Client: What is the starting design, and how does it sit on its target?

Consultant: It is a 72-residue minibinder against a bacterial anti-sigma factor antagonist. The structures and outcomes are computed rather than measured, with each outcome reflecting how a prediction rates the variant's interface.

Target: MELMQAKRDGSGTVLTFMGRLDTVASQELKAPIRAELDRQPTNLTCNFRDVTYIGSAVLRLIFEAARELQRRNASFHVTECNPDIRRVFALTGMDHLVDGSPTPPITHEIKDGALRIFIQGRMDAVRVGEIRDSVRRLVAAHRGPIRFDITAVPYGASAFVHLCIDASKTAKASGSNFGLERVAPEVAQVFRLAGLQSLLLSAT

Starting design: SVREELERLARELAEELRREGRTELLPILEEVRRRARTPENQEYVVIGIMNMMDGIDAREVLGRLLPYLRAQ

Folding the sequences together gives this model.
Amino acid sequence: MELMQAKRDGSGTVLTFMGRLDTVASQELKAPIRAELDRQPTNLTCNFRDVTYIGSAVLRLIFEAARELQRRNASFHVTECNPDIRRVFALTGMDHLVDGSPTPPITHEIKDGALRIFIQGRMDAVRVGEIRDSVRRLVAAHRGPIRFDITAVPYGASAFVHLCIDASKTAKASGSNFGLERVAPEVAQVFRLAGLQSLLLSAT
Amino acid sequence: SVREELERLARELAEELRREGRTELLPILEEVRRRARTPENQEYVVIGIMNMMDGIDAREVLGRLLPYLRAQ
């Protein structure tokens, strides 16, 4: 039985996995996955629609593939996981790679001269890295007040704090101001401990 | 071996958590390490630690790993 099929379109690749991906399967999958990584795709999607089980050995292969693509600044996603498979990715800190439907991590609007960037999801180092260039481009192009609305950000690591510091510096350099809106208490505490309470537009 | 990798990465994460002042997570990490008895569970913990060292929130990952391991 075939455990994996590759479909390639330009520089993008979709790997469709099938069946029970246990330790025996991992031995069969190692070489084909390596071959696809060696093709240096700029976008790799691992589809799990027809996967009933994923063991730790296959999960390790997926994790290593994700890390290799991250080091290359290539995109990596896991799609169509059933709930049991999704839980395995969440258990090991990989749920940020799992995508049922694309929800952009940022959106923006310009209203009354102010740029508002709406950020969603956990702002760990990986997520911040994914949005950094987009955020930097929006901030650099805007002349006027800059706001991050973080209603949907339950957590922000040091990388997120640095992203906010950079936005604040850019706003000041253009004679404007920056602030965070709708900050959850746990995130606000991170900024307070860092001495950055002045960036919090709502102190409560 | 997976056990040896787990032990090394657990030490590295513990050092990182201490440097960040997150020492409340150290007992949780220790319990997660001890409860990972099978090679499969050790591998899950290894992957989790590598993600935590790559910036995924340690409280969240340890908070998911610990109940899973307690149920094993």

The binder's third helix lays Y44, I47, M50 and N51 across a largely hydrophobic target patch that includes L59, F63, V88, L91 and T92. Its fourth helix adds R64, L65 and Y68 around target L91. Binder E5 and E43 form salt bridges with target R60, binder D54 with target R67, and binder R64 with target D95.

Client: How does a trial of E40→K and Y68→K fare?

Consultant: Predicted binding is reduced, so the starting design remains the template, the best so far. Binder E40 hydrogen-bonds to target Y53, and Y68 rests on target L91. The variant has no reliable pose, but reversing a charge and removing a ring could each hurt.

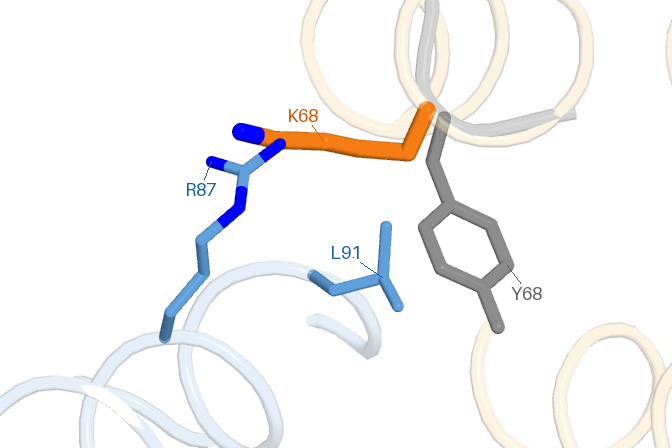
Y68→K overlaid on the earlier pose near target R87 and L91, with the old side chain gray, the new one orange and target residues blue. Dashes in these pictures mark polar contacts in a single prediction; only those that persist from model to model count as bonds in the text.

Client: What about Y44→I with N51→Q?

Consultant: This is a poorer predicted binder. In the template, Y44 spreads from target S56 to T92, and N51 hydrogen-bonds to the target's T92 backbone. The new placement is uncertain, though branched isoleucine or longer glutamine may fit these sites badly.

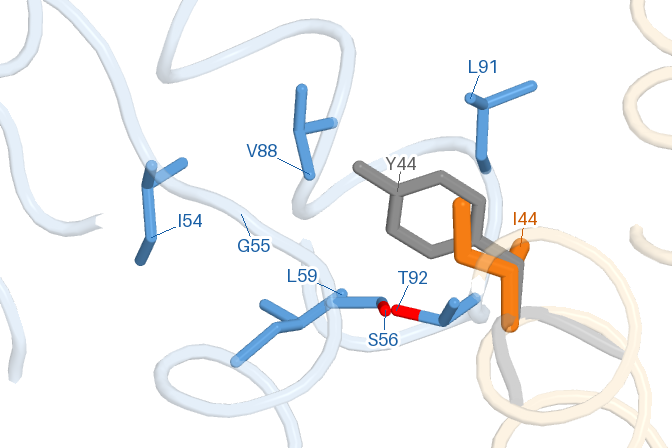
Y44→I beside target S56, L59, V88, L91 and T92.

Client: And E5→W with D57→Y?

Consultant: Predicted binding is greatly reduced. Tryptophan cannot keep E5's salt bridge to target R60, while binder D57, in a loop, has no lasting target contact to lose. Without a trustworthy pose, the cause stays open.

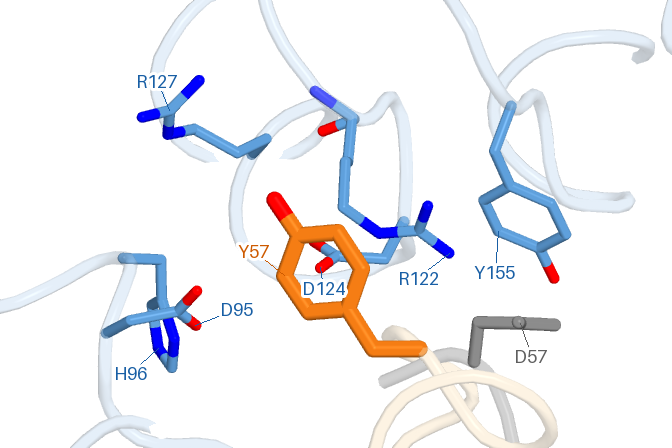
D57→Y overlaid on the earlier pose near target D95, H96, R122 and Y155.

Client: What comes of Y44→A and D54→S?

Consultant: They give a much poorer predicted binder, with no dependable pose. Alanine lacks the tyrosine's broad packing surface, and serine cannot form a salt bridge with target R67, so the variant probably gives up two supports.

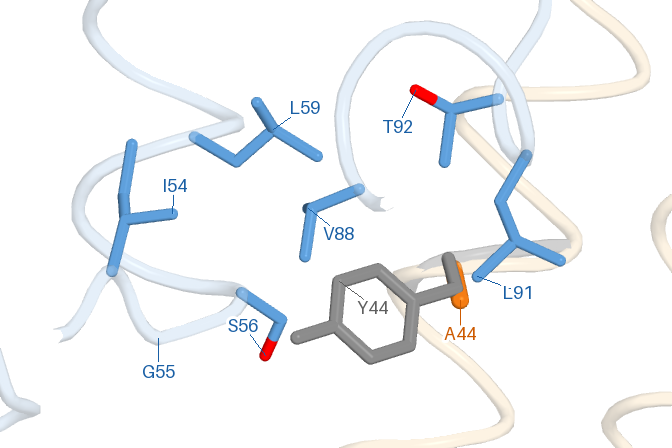
Y44→A overlaid on the earlier pose beside target L59, V88, L91 and T92.

Client: How about Y44→L and D54→M?

Consultant: Predicted binding is improved, and this becomes the template. Leucine covers less of the target than tyrosine but keeps V88 and L91. Methionine trades the salt bridge for packing against target F63 and R67, while binder R64 stops packing against target A90. Extending the hydrophobic contact toward F63 may help, though the two changes cannot be separated.

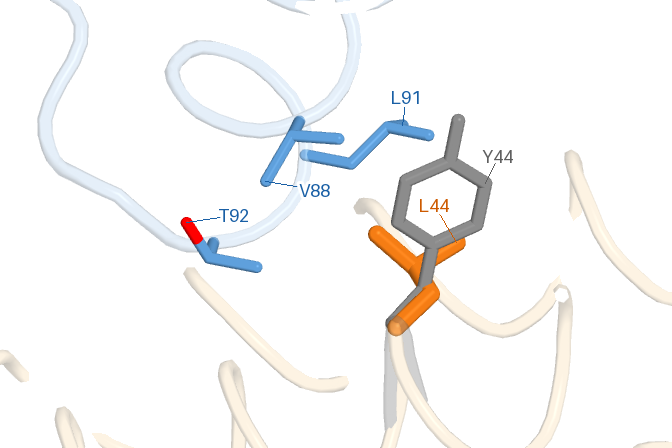
Y44→L near target V88, L91 and T92, with the old binder overlaid on the new pose.

Client: What do E5→K and M50→Q do?

Consultant: They make a better predicted binder, and both carry forward. Binder E5 only grazes target S56 in the template, whereas lysine hydrogen-bonds to it. Binder M50 leans on target R60, and glutamine instead bonds to the S56 backbone. This polar edge seems to suit hydrogen-bonding side chains.

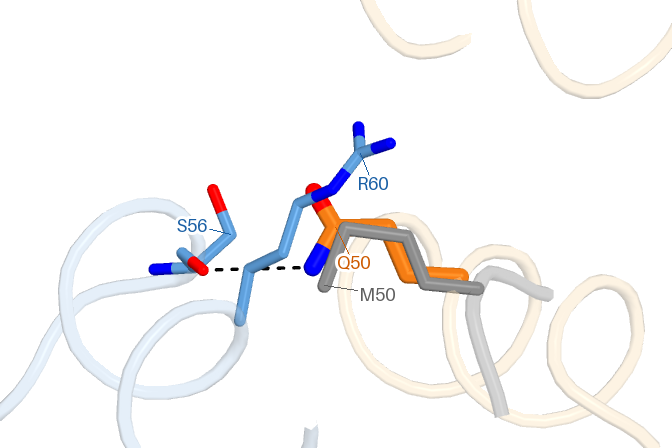
M50→Q beside target S56 and R60.

Client: Suppose K5→E comes with N51→A?

Consultant: Predicted binding is sharply reduced. Binder residues 5 and 50 both lose their bonds to target S56. Alanine keeps N51's contact with target M94 but drops F63 and the hydrogen bonds to T92. Binder I47 picks up F63, which apparently does not offset the lost polar contacts.

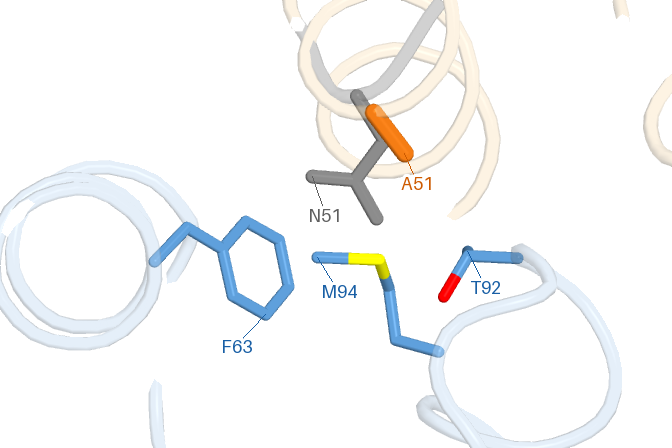
N51→A near target F63, T92 and M94.

Client: And N51→S with M54→E?

Consultant: Predicted binding is essentially unchanged, so the template stays. Serine keeps the bond to the target's T92 backbone, and glutamate forms a salt bridge with target R67, but neither packs against F63. The pose shifts, with binder E40 taking over hydrogen bonds to target S56 from E43. Gains and losses may cancel.

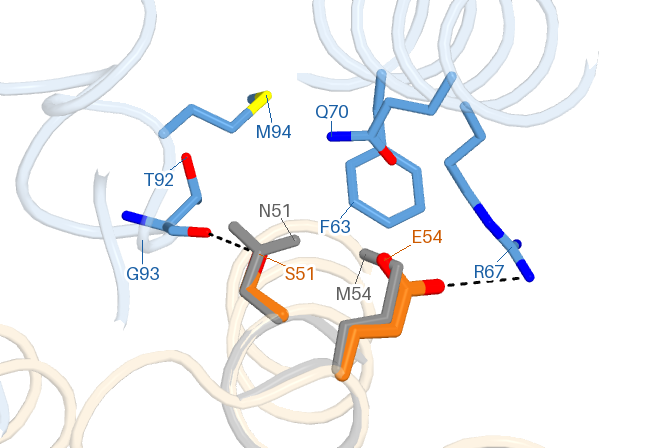
N51→S and M54→E near target F63, R67, T92 and G93, with the old binder overlaid on the new pose.

Client: What happens with G48→S and L65→E?

Consultant: The result is a far poorer predicted binder, with no clear pose. Binder G48 just brushes target T92, and L65 packs against target L91. Serine may crowd the helix, or a charge may be costly against that leucine.

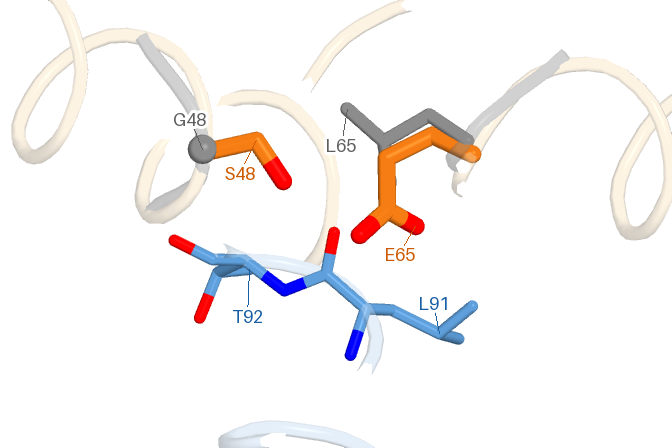
L65→E and G48→S overlaid on the earlier pose near target L91 and T92.

Client: How do L44→K and I47→V fare?

Consultant: Predicted binding is heavily reduced. Both original residues sit on the target's hydrophobic patch, L44 against V88 and L91, and I47 against L59, V88 and T92. The variant cannot be placed reliably, but adding charge and trimming bulk here plausibly weakens packing.

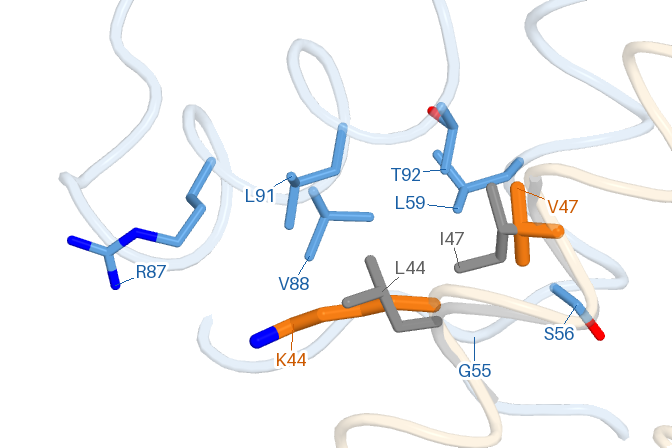
I47→V and L44→K near target L59, V88, L91 and T92.

Client: What about E20→R and L65→F?

Consultant: Predicted binding is greatly improved, giving a new template. Phenylalanine keeps leucine's contact with target L91 and also reaches T92. Binder E40 replaces E43 in bonding to target S56, L44 leaves target V88, and K5 lies near the like-charged target R60. Binder residue 20 has no stable target contact before or after, so the larger ring is the likelier cause, though an indirect effect of arginine is possible.

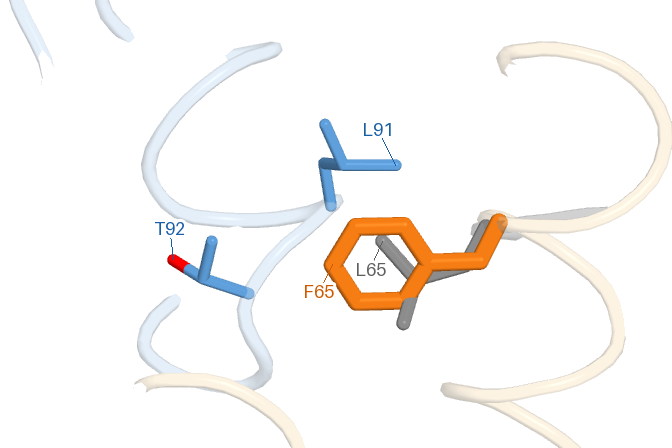
L65→F beside target L91 and T92, with the old binder overlaid on the new pose.

Client: And K5→E with M54→S?

Consultant: That is a poorer predicted binder. Glutamate turns the like-charge pairing with target R60 into a salt bridge, and binder E40 and E43 gain hydrogen bonds. However, serine loses methionine's packing against target F63 and R67, and binder Q50 loses the bond it makes to R60 in this template. Those losses seem to outweigh the gains.

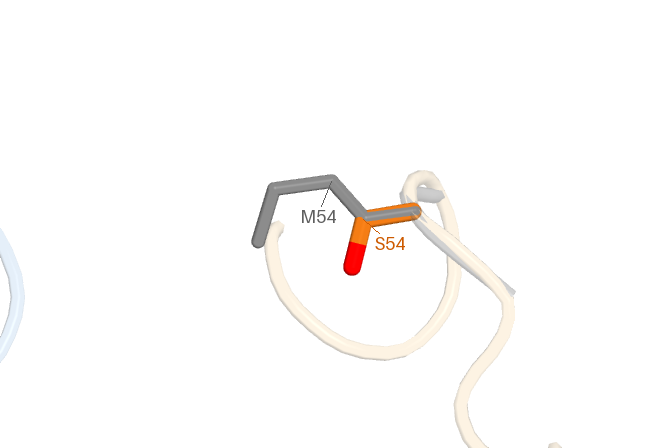
M54→S with the old binder overlaid on the new pose, and no target residue close enough to draw.

Client: What follows from E40→R and L44→M?

Consultant: Predicted binding is much reduced. Arginine leaves target S56 for Y53 and the I54 backbone, and methionine moves from target S56 and T92 to V88 and L91. The pose shifts, and binder E43 finds new partners, but E43, I47 and Q50 all lose target R60, which may explain the drop.

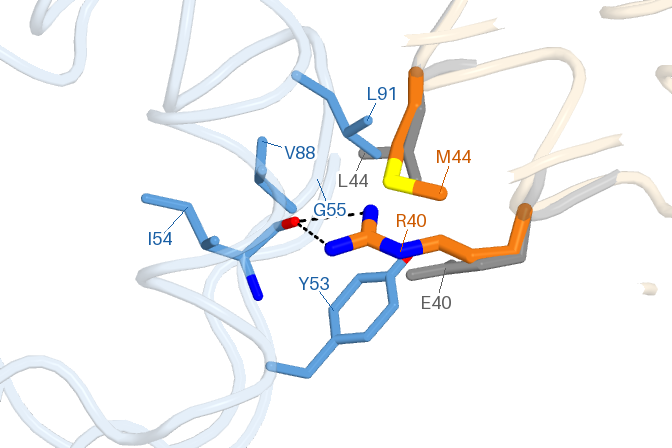
E40→R and L44→M near target Y53, I54, V88 and L91, with the old binder overlaid on the new pose.

Client: How about V61→T with R64→N?

Consultant: This is a much poorer predicted binder. Binder residue 61 only skims the target either way. Asparagine still meets target L91 but loses arginine's salt bridge to D95 and its bond to the A90 backbone, so lost reach and charge are the likely problem.

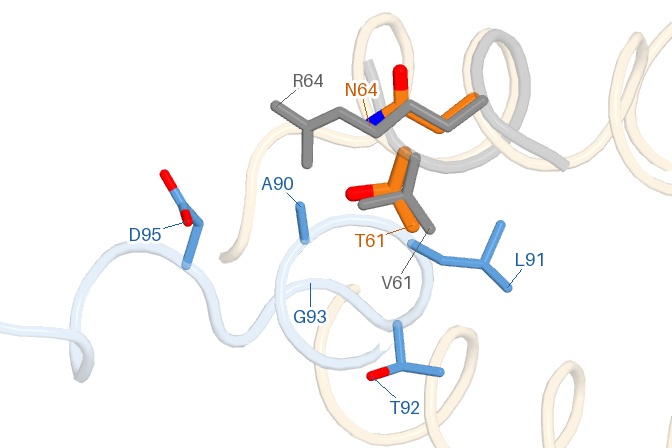
R64→N and V61→T near target A90, L91, G93 and D95.

Client: And E40→M with F65→L?

Consultant: Predicted binding is strongly reduced. Methionine loses E40's hold on target S56, and leucine only grazes target L91, where phenylalanine packs against L91 and T92. In the shifted pose, binder K5 and E43 bond to S56, but E43 loses its salt bridge to target R60 and L44 loses packing. Either change could be responsible.

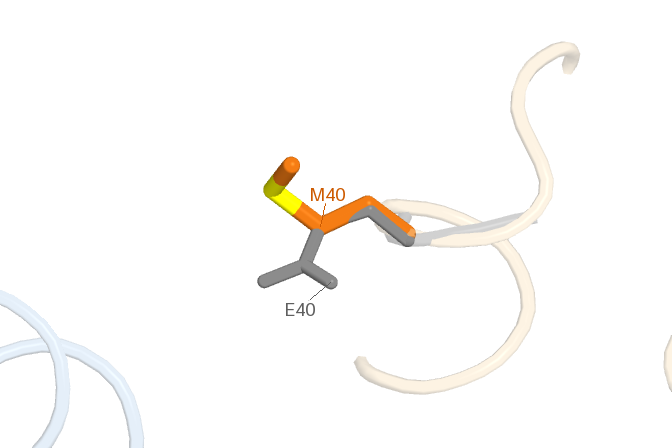
E40→M with the old binder overlaid on the new pose, and no target residue close enough to draw.

Client: Which design is best overall?

Consultant: The template carrying E5→K, E20→R, Y44→L, M50→Q, D54→M and L65→F. It is a far better predicted binder than the start, and its interface is modelled with confidence.

Final design: SVREKLERLARELAEELRRRGRTELLPILEEVRRRARTPENQELVVIGIQNMMMGIDAREVLGRFLPYLRAQ

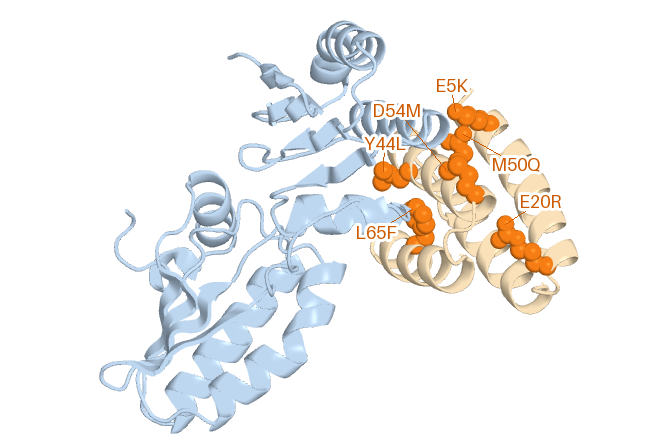
The final complex, with the target pale blue, the binder pale orange and side chains that differ from the start as orange spheres.

Client: What does this target want from a binder?

Consultant: The changes come in pairs, so single-position preferences are inferences. The predictions favor hydrophobic cover of target L59, F63, L91 and T92 by binder L44, I47, M54, F65 and Y68. The fit at 44 appears particular, since variants with isoleucine or methionine fare worse.

Around that center they favor specific polar partners: binder E40 for target S56, E43 and Q50 for target R60, and a long, positive R64 for target D95 and the A90 backbone. Binder 51 suits a short hydrogen-bond donor to the target's T92 backbone, asparagine or perhaps serine. Binder 54 suits a side chain that reaches target R67, methionine or perhaps glutamate.

They disfavor charge at binder 44, 65 or 68, alanine at 44 or 51, serine at 54, and replacing E40 or R64. Nor is an added salt bridge sufficient, as the variant pairing binder E5 with target R60 while shrinking M54 is a poorer predicted binder.